Our target is a bacterial DUF4920 domain-containing protein.

Here is its sequence: MKRMLLPLLLSLMLLSTPAFAKTYGKGVHVDKATPVSAILDTPDNYLGKTVKIEGLIVEVCSKRGCWIYVAGDRPEEKIQVKVTDGEIVFPMSATGRVGVIEGIVDEVVMSKEEMIKYQEHLAQEKGKPFDPSSISDGARFIRLIGLGAEINE

And here is the starting binder: NLYLELKEAVEIFEEMIKEKKVPKKEDFEDFKKAFKLFLKMSRSGLLSQKESQDFASRFTEIYIKLFLPND

Every structure and binding outcome that follows is a computed prediction; none is measured.

Consider our first trial, T60I/F67L, which is predicted to worsen binding relative to the starting design, our reference until something beats it. On the binder's third helix, T60 rests against the target's V58 and G96, while F67 lies on the target's P75 and shares a backbone hydrogen bond with its E76. The variant cannot be placed on the target with confidence. Isoleucine may crowd the threonine's spot, or leucine may cover the proline less well than a ring does.

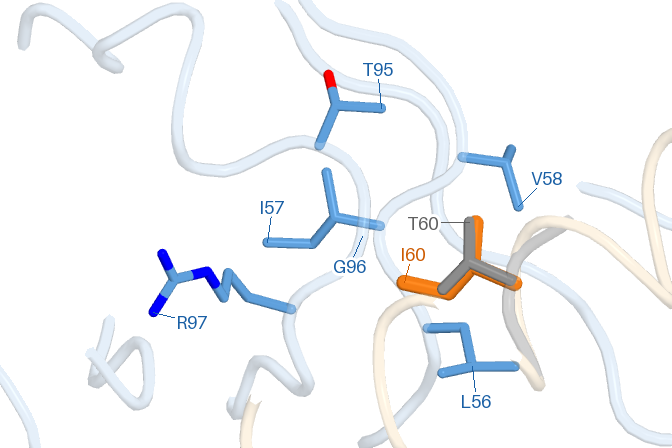
T60I laid onto the reference pose, with the old side chain gray, the new one orange, and target residues including V58 and G96 blue. Only one of the repeated predictions is pictured each time, with dashes for its possible hydrogen bonds; the discussion ignores those that don't recur across predictions.

In trial two, the F28H/F59H variant's predicted engagement with the target fades. F28, on the binder's second helix, leans on the target loop of D73, R74 and P75, and F59, on the third, meets the target's L56. With histidines there, no reliable complex emerges. Their smaller, more polar rings probably pack less well, though we cannot say which site matters more.

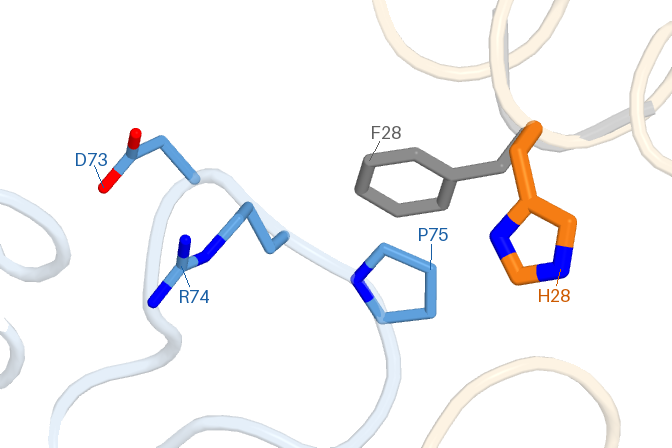
F28H laid onto the reference pose, beside the target's D73, R74 and P75.

With S44W, trial three, the computed affinity of the binder for the target falls. S44, on the binder's second helix, has no lasting contact with the target, yet tryptophan here leaves the docking uncertain. The contacts do not explain this one.

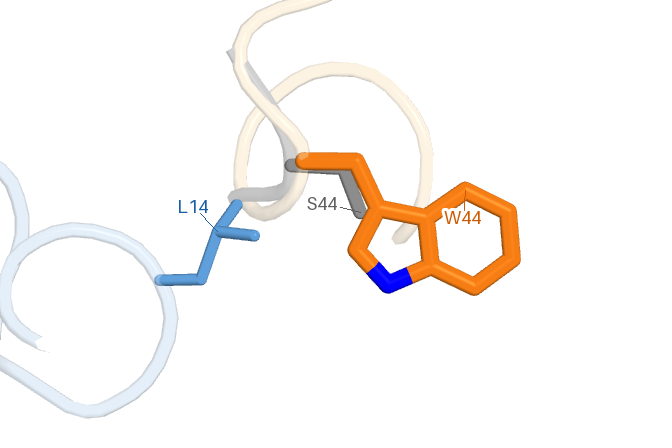
S44W superimposed on the reference pose, with the target's L14.

Trial four is R43P/L68R, and the predicted consequence is weakened binding. The binder's R43, on the second helix, forms a salt bridge with the target's E54, and its L68, in the loop after the third helix, lies against the target's E76 and K78. The variant has no dependable placement. Proline removes the charge and can disrupt a helix, while arginine puts a charge where a nonpolar side chain was packing. Either could be responsible.

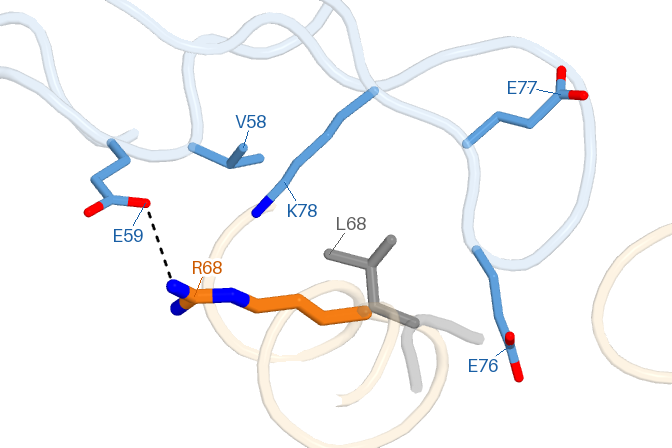
L68R, with target residues including V58, E76 and K78.

In trial five, F28Y/Y63F is expected to leave the binder less able to bind the target. Y63, on the binder's third helix, touches the target's A71 and hydrogen bonds to the backbone of its R74 and E77, along the same loop that the binder's F28 covers. We add a hydroxyl to one ring and take one from the other, and the bound arrangement becomes doubtful. Losing the tyrosine's hydrogen bonds is a plausible cause, but neither mutation is tested alone.

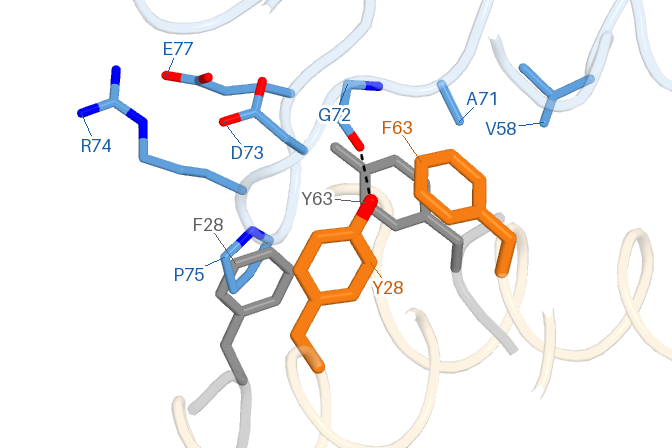
Y63F and F28Y, with target residues including A71, R74, P75 and E77.

Now consider trial six, F35V, which tends to worsen modelled binding. F35 reaches from the binder's second helix to the target's L56 and V98, hydrophobic residues on its strands. With valine, no convincing fit is found. Valine is hydrophobic too, so I suspect it is too short to cover this patch, although it is also less at home in a helix.

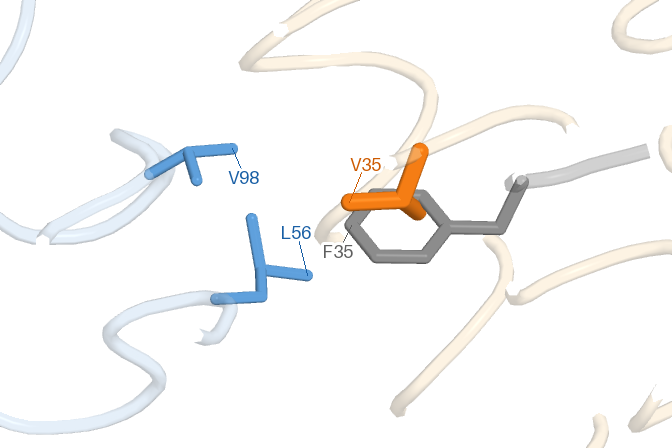
F35V, with the target's L56 and V98.

In trial seven, the L39F variant's engagement is predicted to fade. The binder's L39 sits one helical turn beyond F35 and also presses on the target's V98. Phenylalanine leaves the binder's position unresolved. A larger, rigid ring may not fit where leucine does, so more hydrophobic surface is no guarantee of better packing.

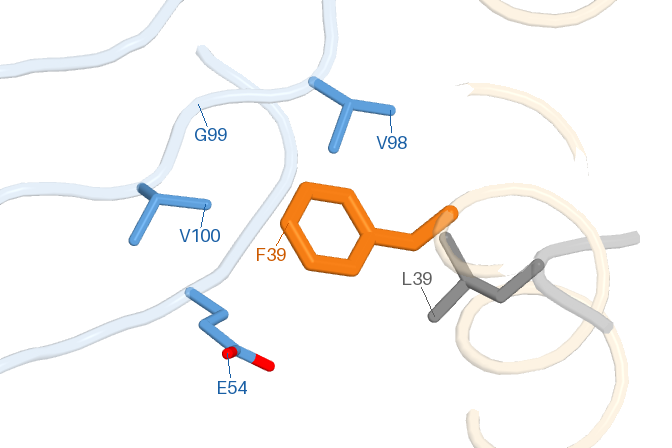
L39F, with the target's E54, V98, G99 and V100.

With R43K, trial eight, the predicted affinity falls. This time we keep the positive charge facing the target's E54, and we still get no trustworthy complex. Charge alone seems insufficient. Arginine reaches farther than lysine, and its flat guanidinium group pairs neatly with a carboxylate, something both lysine and the earlier proline give up.

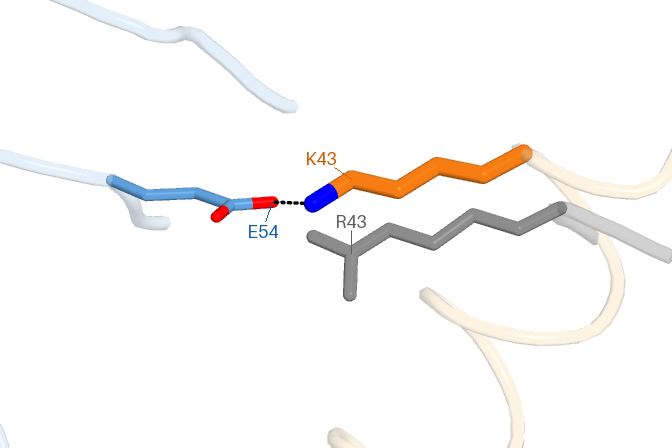
R43K, with the target's E54.

Trial nine is E19D/V22N, and the computed consequence is strengthened binding. E19 is on the binder's first helix and V22 is in the loop that follows. Neither position holds a contact with the target, before or after, so the contacts offer no explanation. An effect on the binder's own shape is possible, from either mutation or both. We carry both forward, and this design becomes the reference.

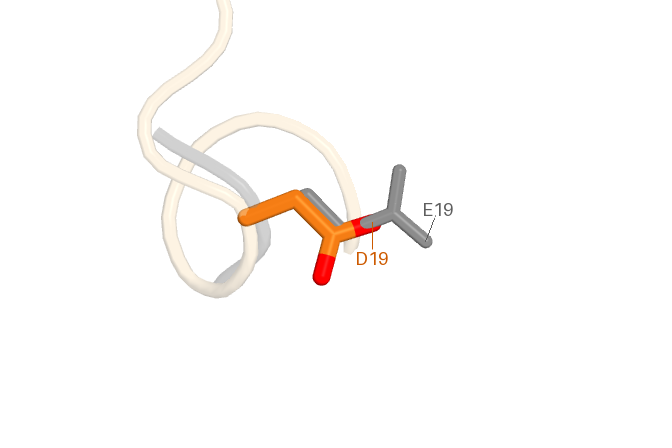
E19D, with no target residue near enough to draw.

In trial ten, F28E is expected to leave the binder far less able to bind the target. We remove the ring that lies across the target's D73, R74 and P75, and the binder no longer docks convincingly. Glutamate offers little packing surface and may be repelled by the target's D73. Histidine and tyrosine here also appear in losing variants, which fits a preference for phenylalanine, but only this trial isolates the position.

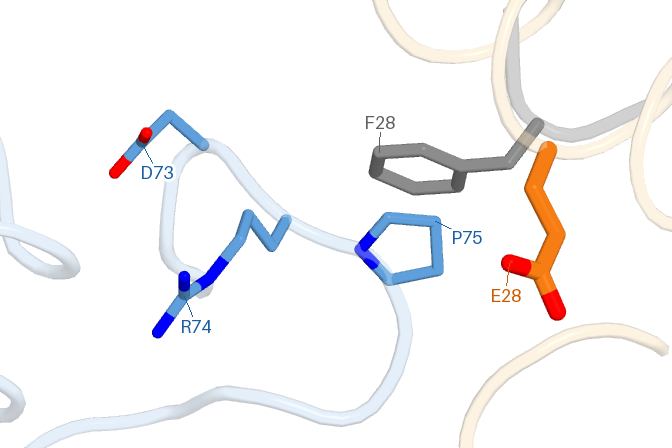
F28E, with the target's D73, R74 and P75.

Consider trial eleven, Q53M/P69K, which is predicted to worsen binding greatly. Q53, on the binder's third helix, lies against the target's R97 and E153 and hydrogen bonds to the backbone of E153. P69, in the binder's tail, touches the target's E76. The variant settles into no clear position. Methionine cannot donate glutamine's hydrogen bond, and lysine may loosen a tail that proline stiffens, but we cannot separate those effects.

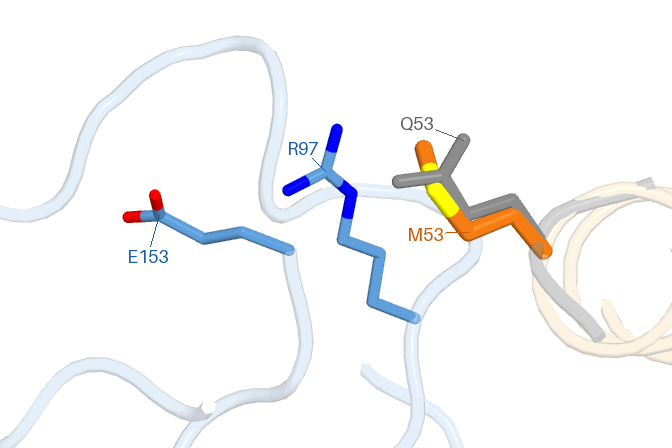
Q53M, with the target's R97 and E153.

In trial twelve, the F67H variant's modelled engagement fades sharply. In the current reference, the binder's F67 is held to the target only by a backbone hydrogen bond with E76. Histidine could in principle keep that bond, so the contacts do not explain why the complex becomes uncertain. Perhaps phenylalanine helps seat the end of the helix, as its packing against the target's P75 in the starting design suggests.

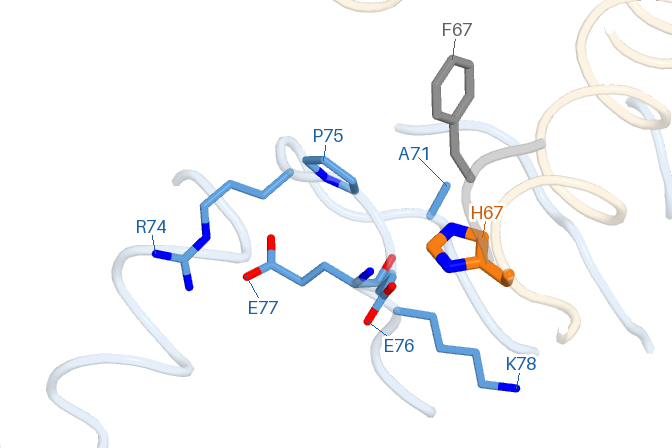
F67H laid onto the reference pose, with target residues including P75 and E76.

With Y63R, trial thirteen, the predicted affinity stays about where it was. Like the tyrosine in the reference, arginine lies against the target's A71 and hydrogen bonds to the backbone of its G72, R74 and E77. Elsewhere, the binder's L68 loses touch with the target's K78. Think back to the variant with phenylalanine at 63: the comparison suggests that this position needs reach and a hydrogen bond donor more than a ring. With no gain, the reference keeps its tyrosine.

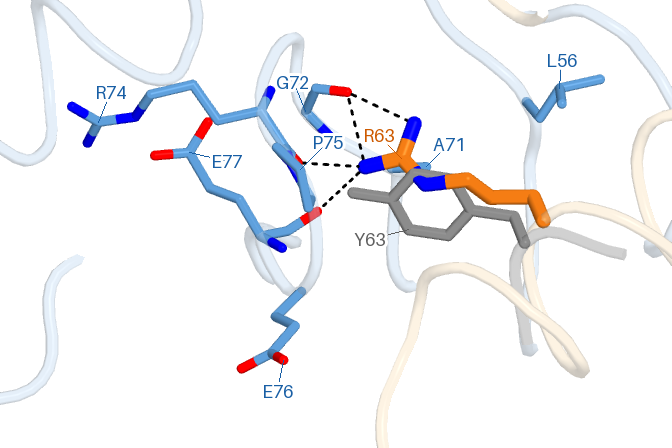
Y63R, with target residues including A71, G72, R74 and E77.

Trial fourteen is F31N/F59V, and the predicted consequence is greatly weakened binding. The binder's F31, on the second helix, only grazes the target's L56, while its F59 sits against that leucine. Without these rings, no reliable arrangement is found. Both mutations remove hydrophobic bulk, which could uncover the target's L56 or loosen the packing between the binder's helices.

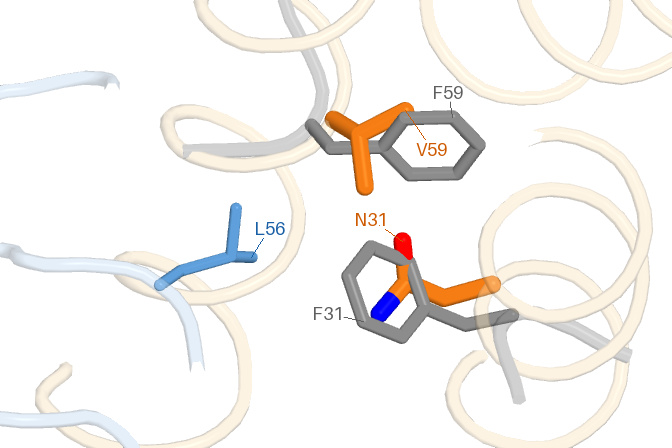
F59V and F31N superimposed on the reference pose, with the target's L56.

In trial fifteen, F31L/F67H is expected to leave the binder much less able to bind. Again we alter the binder residue that brushes the target's L56, together with the one whose backbone bonds to the target's E76, and the docking is unresolved. F67H already produces a large predicted loss alone, so we learn little about leucine at 31.

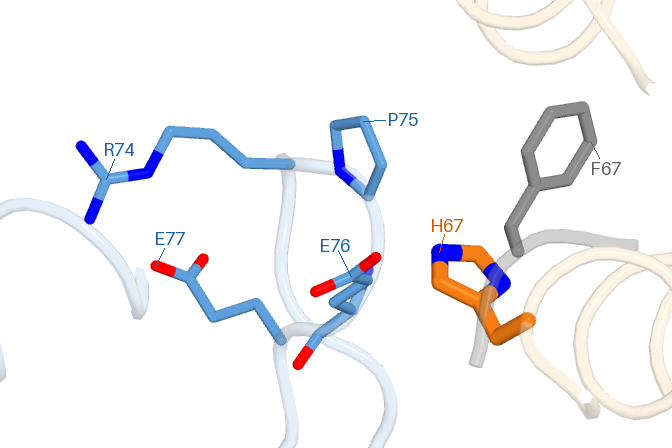
F67H laid onto the reference pose, with the target's R74, P75, E76 and E77.

Consider trial sixteen, T60H/I64Y, which makes computed binding far worse. T60 and I64 are a turn apart on the binder's third helix. Both touch the target's V58, and T60 also meets its G96. With rings at both positions, the binder has no credible placement. Crowding is a reasonable guess, and it would fit the earlier T60I variant too, though position 60 is never changed alone.

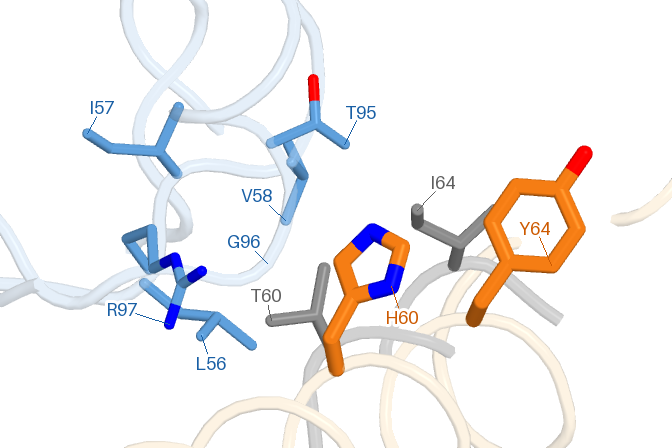
T60H and I64Y, with target residues including V58 and G96.

With P23N, trial seventeen, the predicted affinity rises substantially. Position 23 lies in the loop just before the binder's second helix, and neither proline nor asparagine keeps any contact with the target, so direct contact cannot account for the gain. Asparagine allows backbone shapes that proline forbids and often caps the start of a helix, which might help position the helix that follows. We keep P23N, and this becomes the reference.

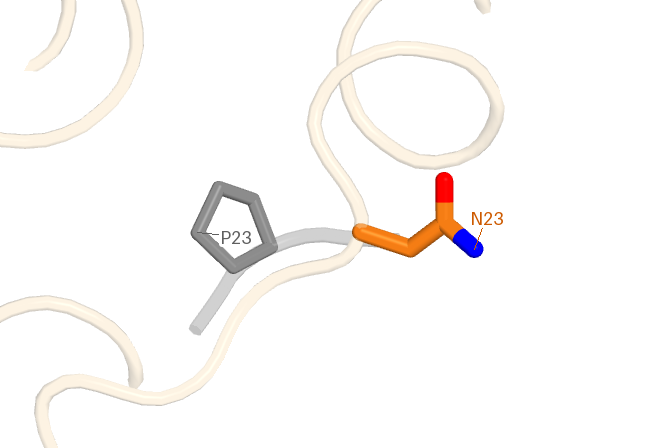
P23N, with no target residue close enough to show.

In trial eighteen, the A56L variant's predicted engagement fades steeply. The binder's A56, on the third helix, makes only glancing contact with the target's L56, G96, R97 and V98. That might look like room to fill, but with leucine no convincing complex forms. Alanine's small size probably lets the helix lie close to the target.

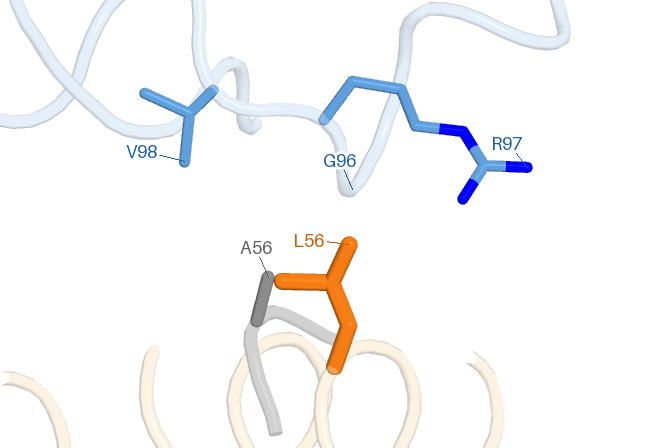
The binder's A56L, with the target's G96, R97 and V98.

So the best design overall is E19D/V22N/P23N, which has a confidently modelled interface and is predicted to bind far better than the start. None of its mutated residues holds a contact with the target. It does show contacts absent at the start, including a salt bridge from the binder's K24 to the target's E76, while the binder's Q49 touches the target's F20 and hydrogen bonds to the backbone of its E153.

Here is its sequence: NLYLELKEAVEIFEEMIKDKKNNKKEDFEDFKKAFKLFLKMSRSGLLSQKESQDFASRFTEIYIKLFLPND

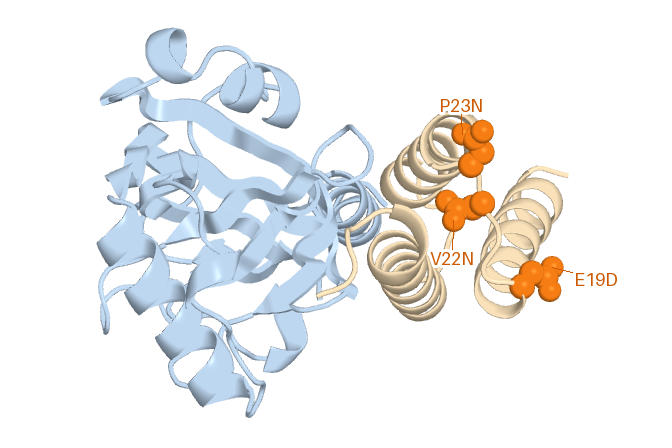
The whole final complex, target pale blue and binder pale orange, with the side chains of E19D/V22N/P23N as orange spheres.

What, then, does this target want? The predictions favor closely fitted, mostly hydrophobic cover for its L56, V58 and V98, supplied by a large ring at binder position 35 and leucine at 39, along with F59, T60 and I64, with a small residue at binder position 56. Along the target's loop from G72 to E76, they favor phenylalanine at binder positions 28 and 67, and a long hydrogen bond donor at 63, either tyrosine or arginine. They also favor the binder's R43 opposite the target's E54 and, less certainly, its Q53 against the target's E153.

They argue against shrinking the binder's phenylalanines or making them polar, adding bulk at its positions 39, 44 or 56, and probably at 60 and 64, or treating lysine as a substitute for R43. The predicted gains come from keeping the contacting residues and adjusting the binder around the loop between its first and second helices.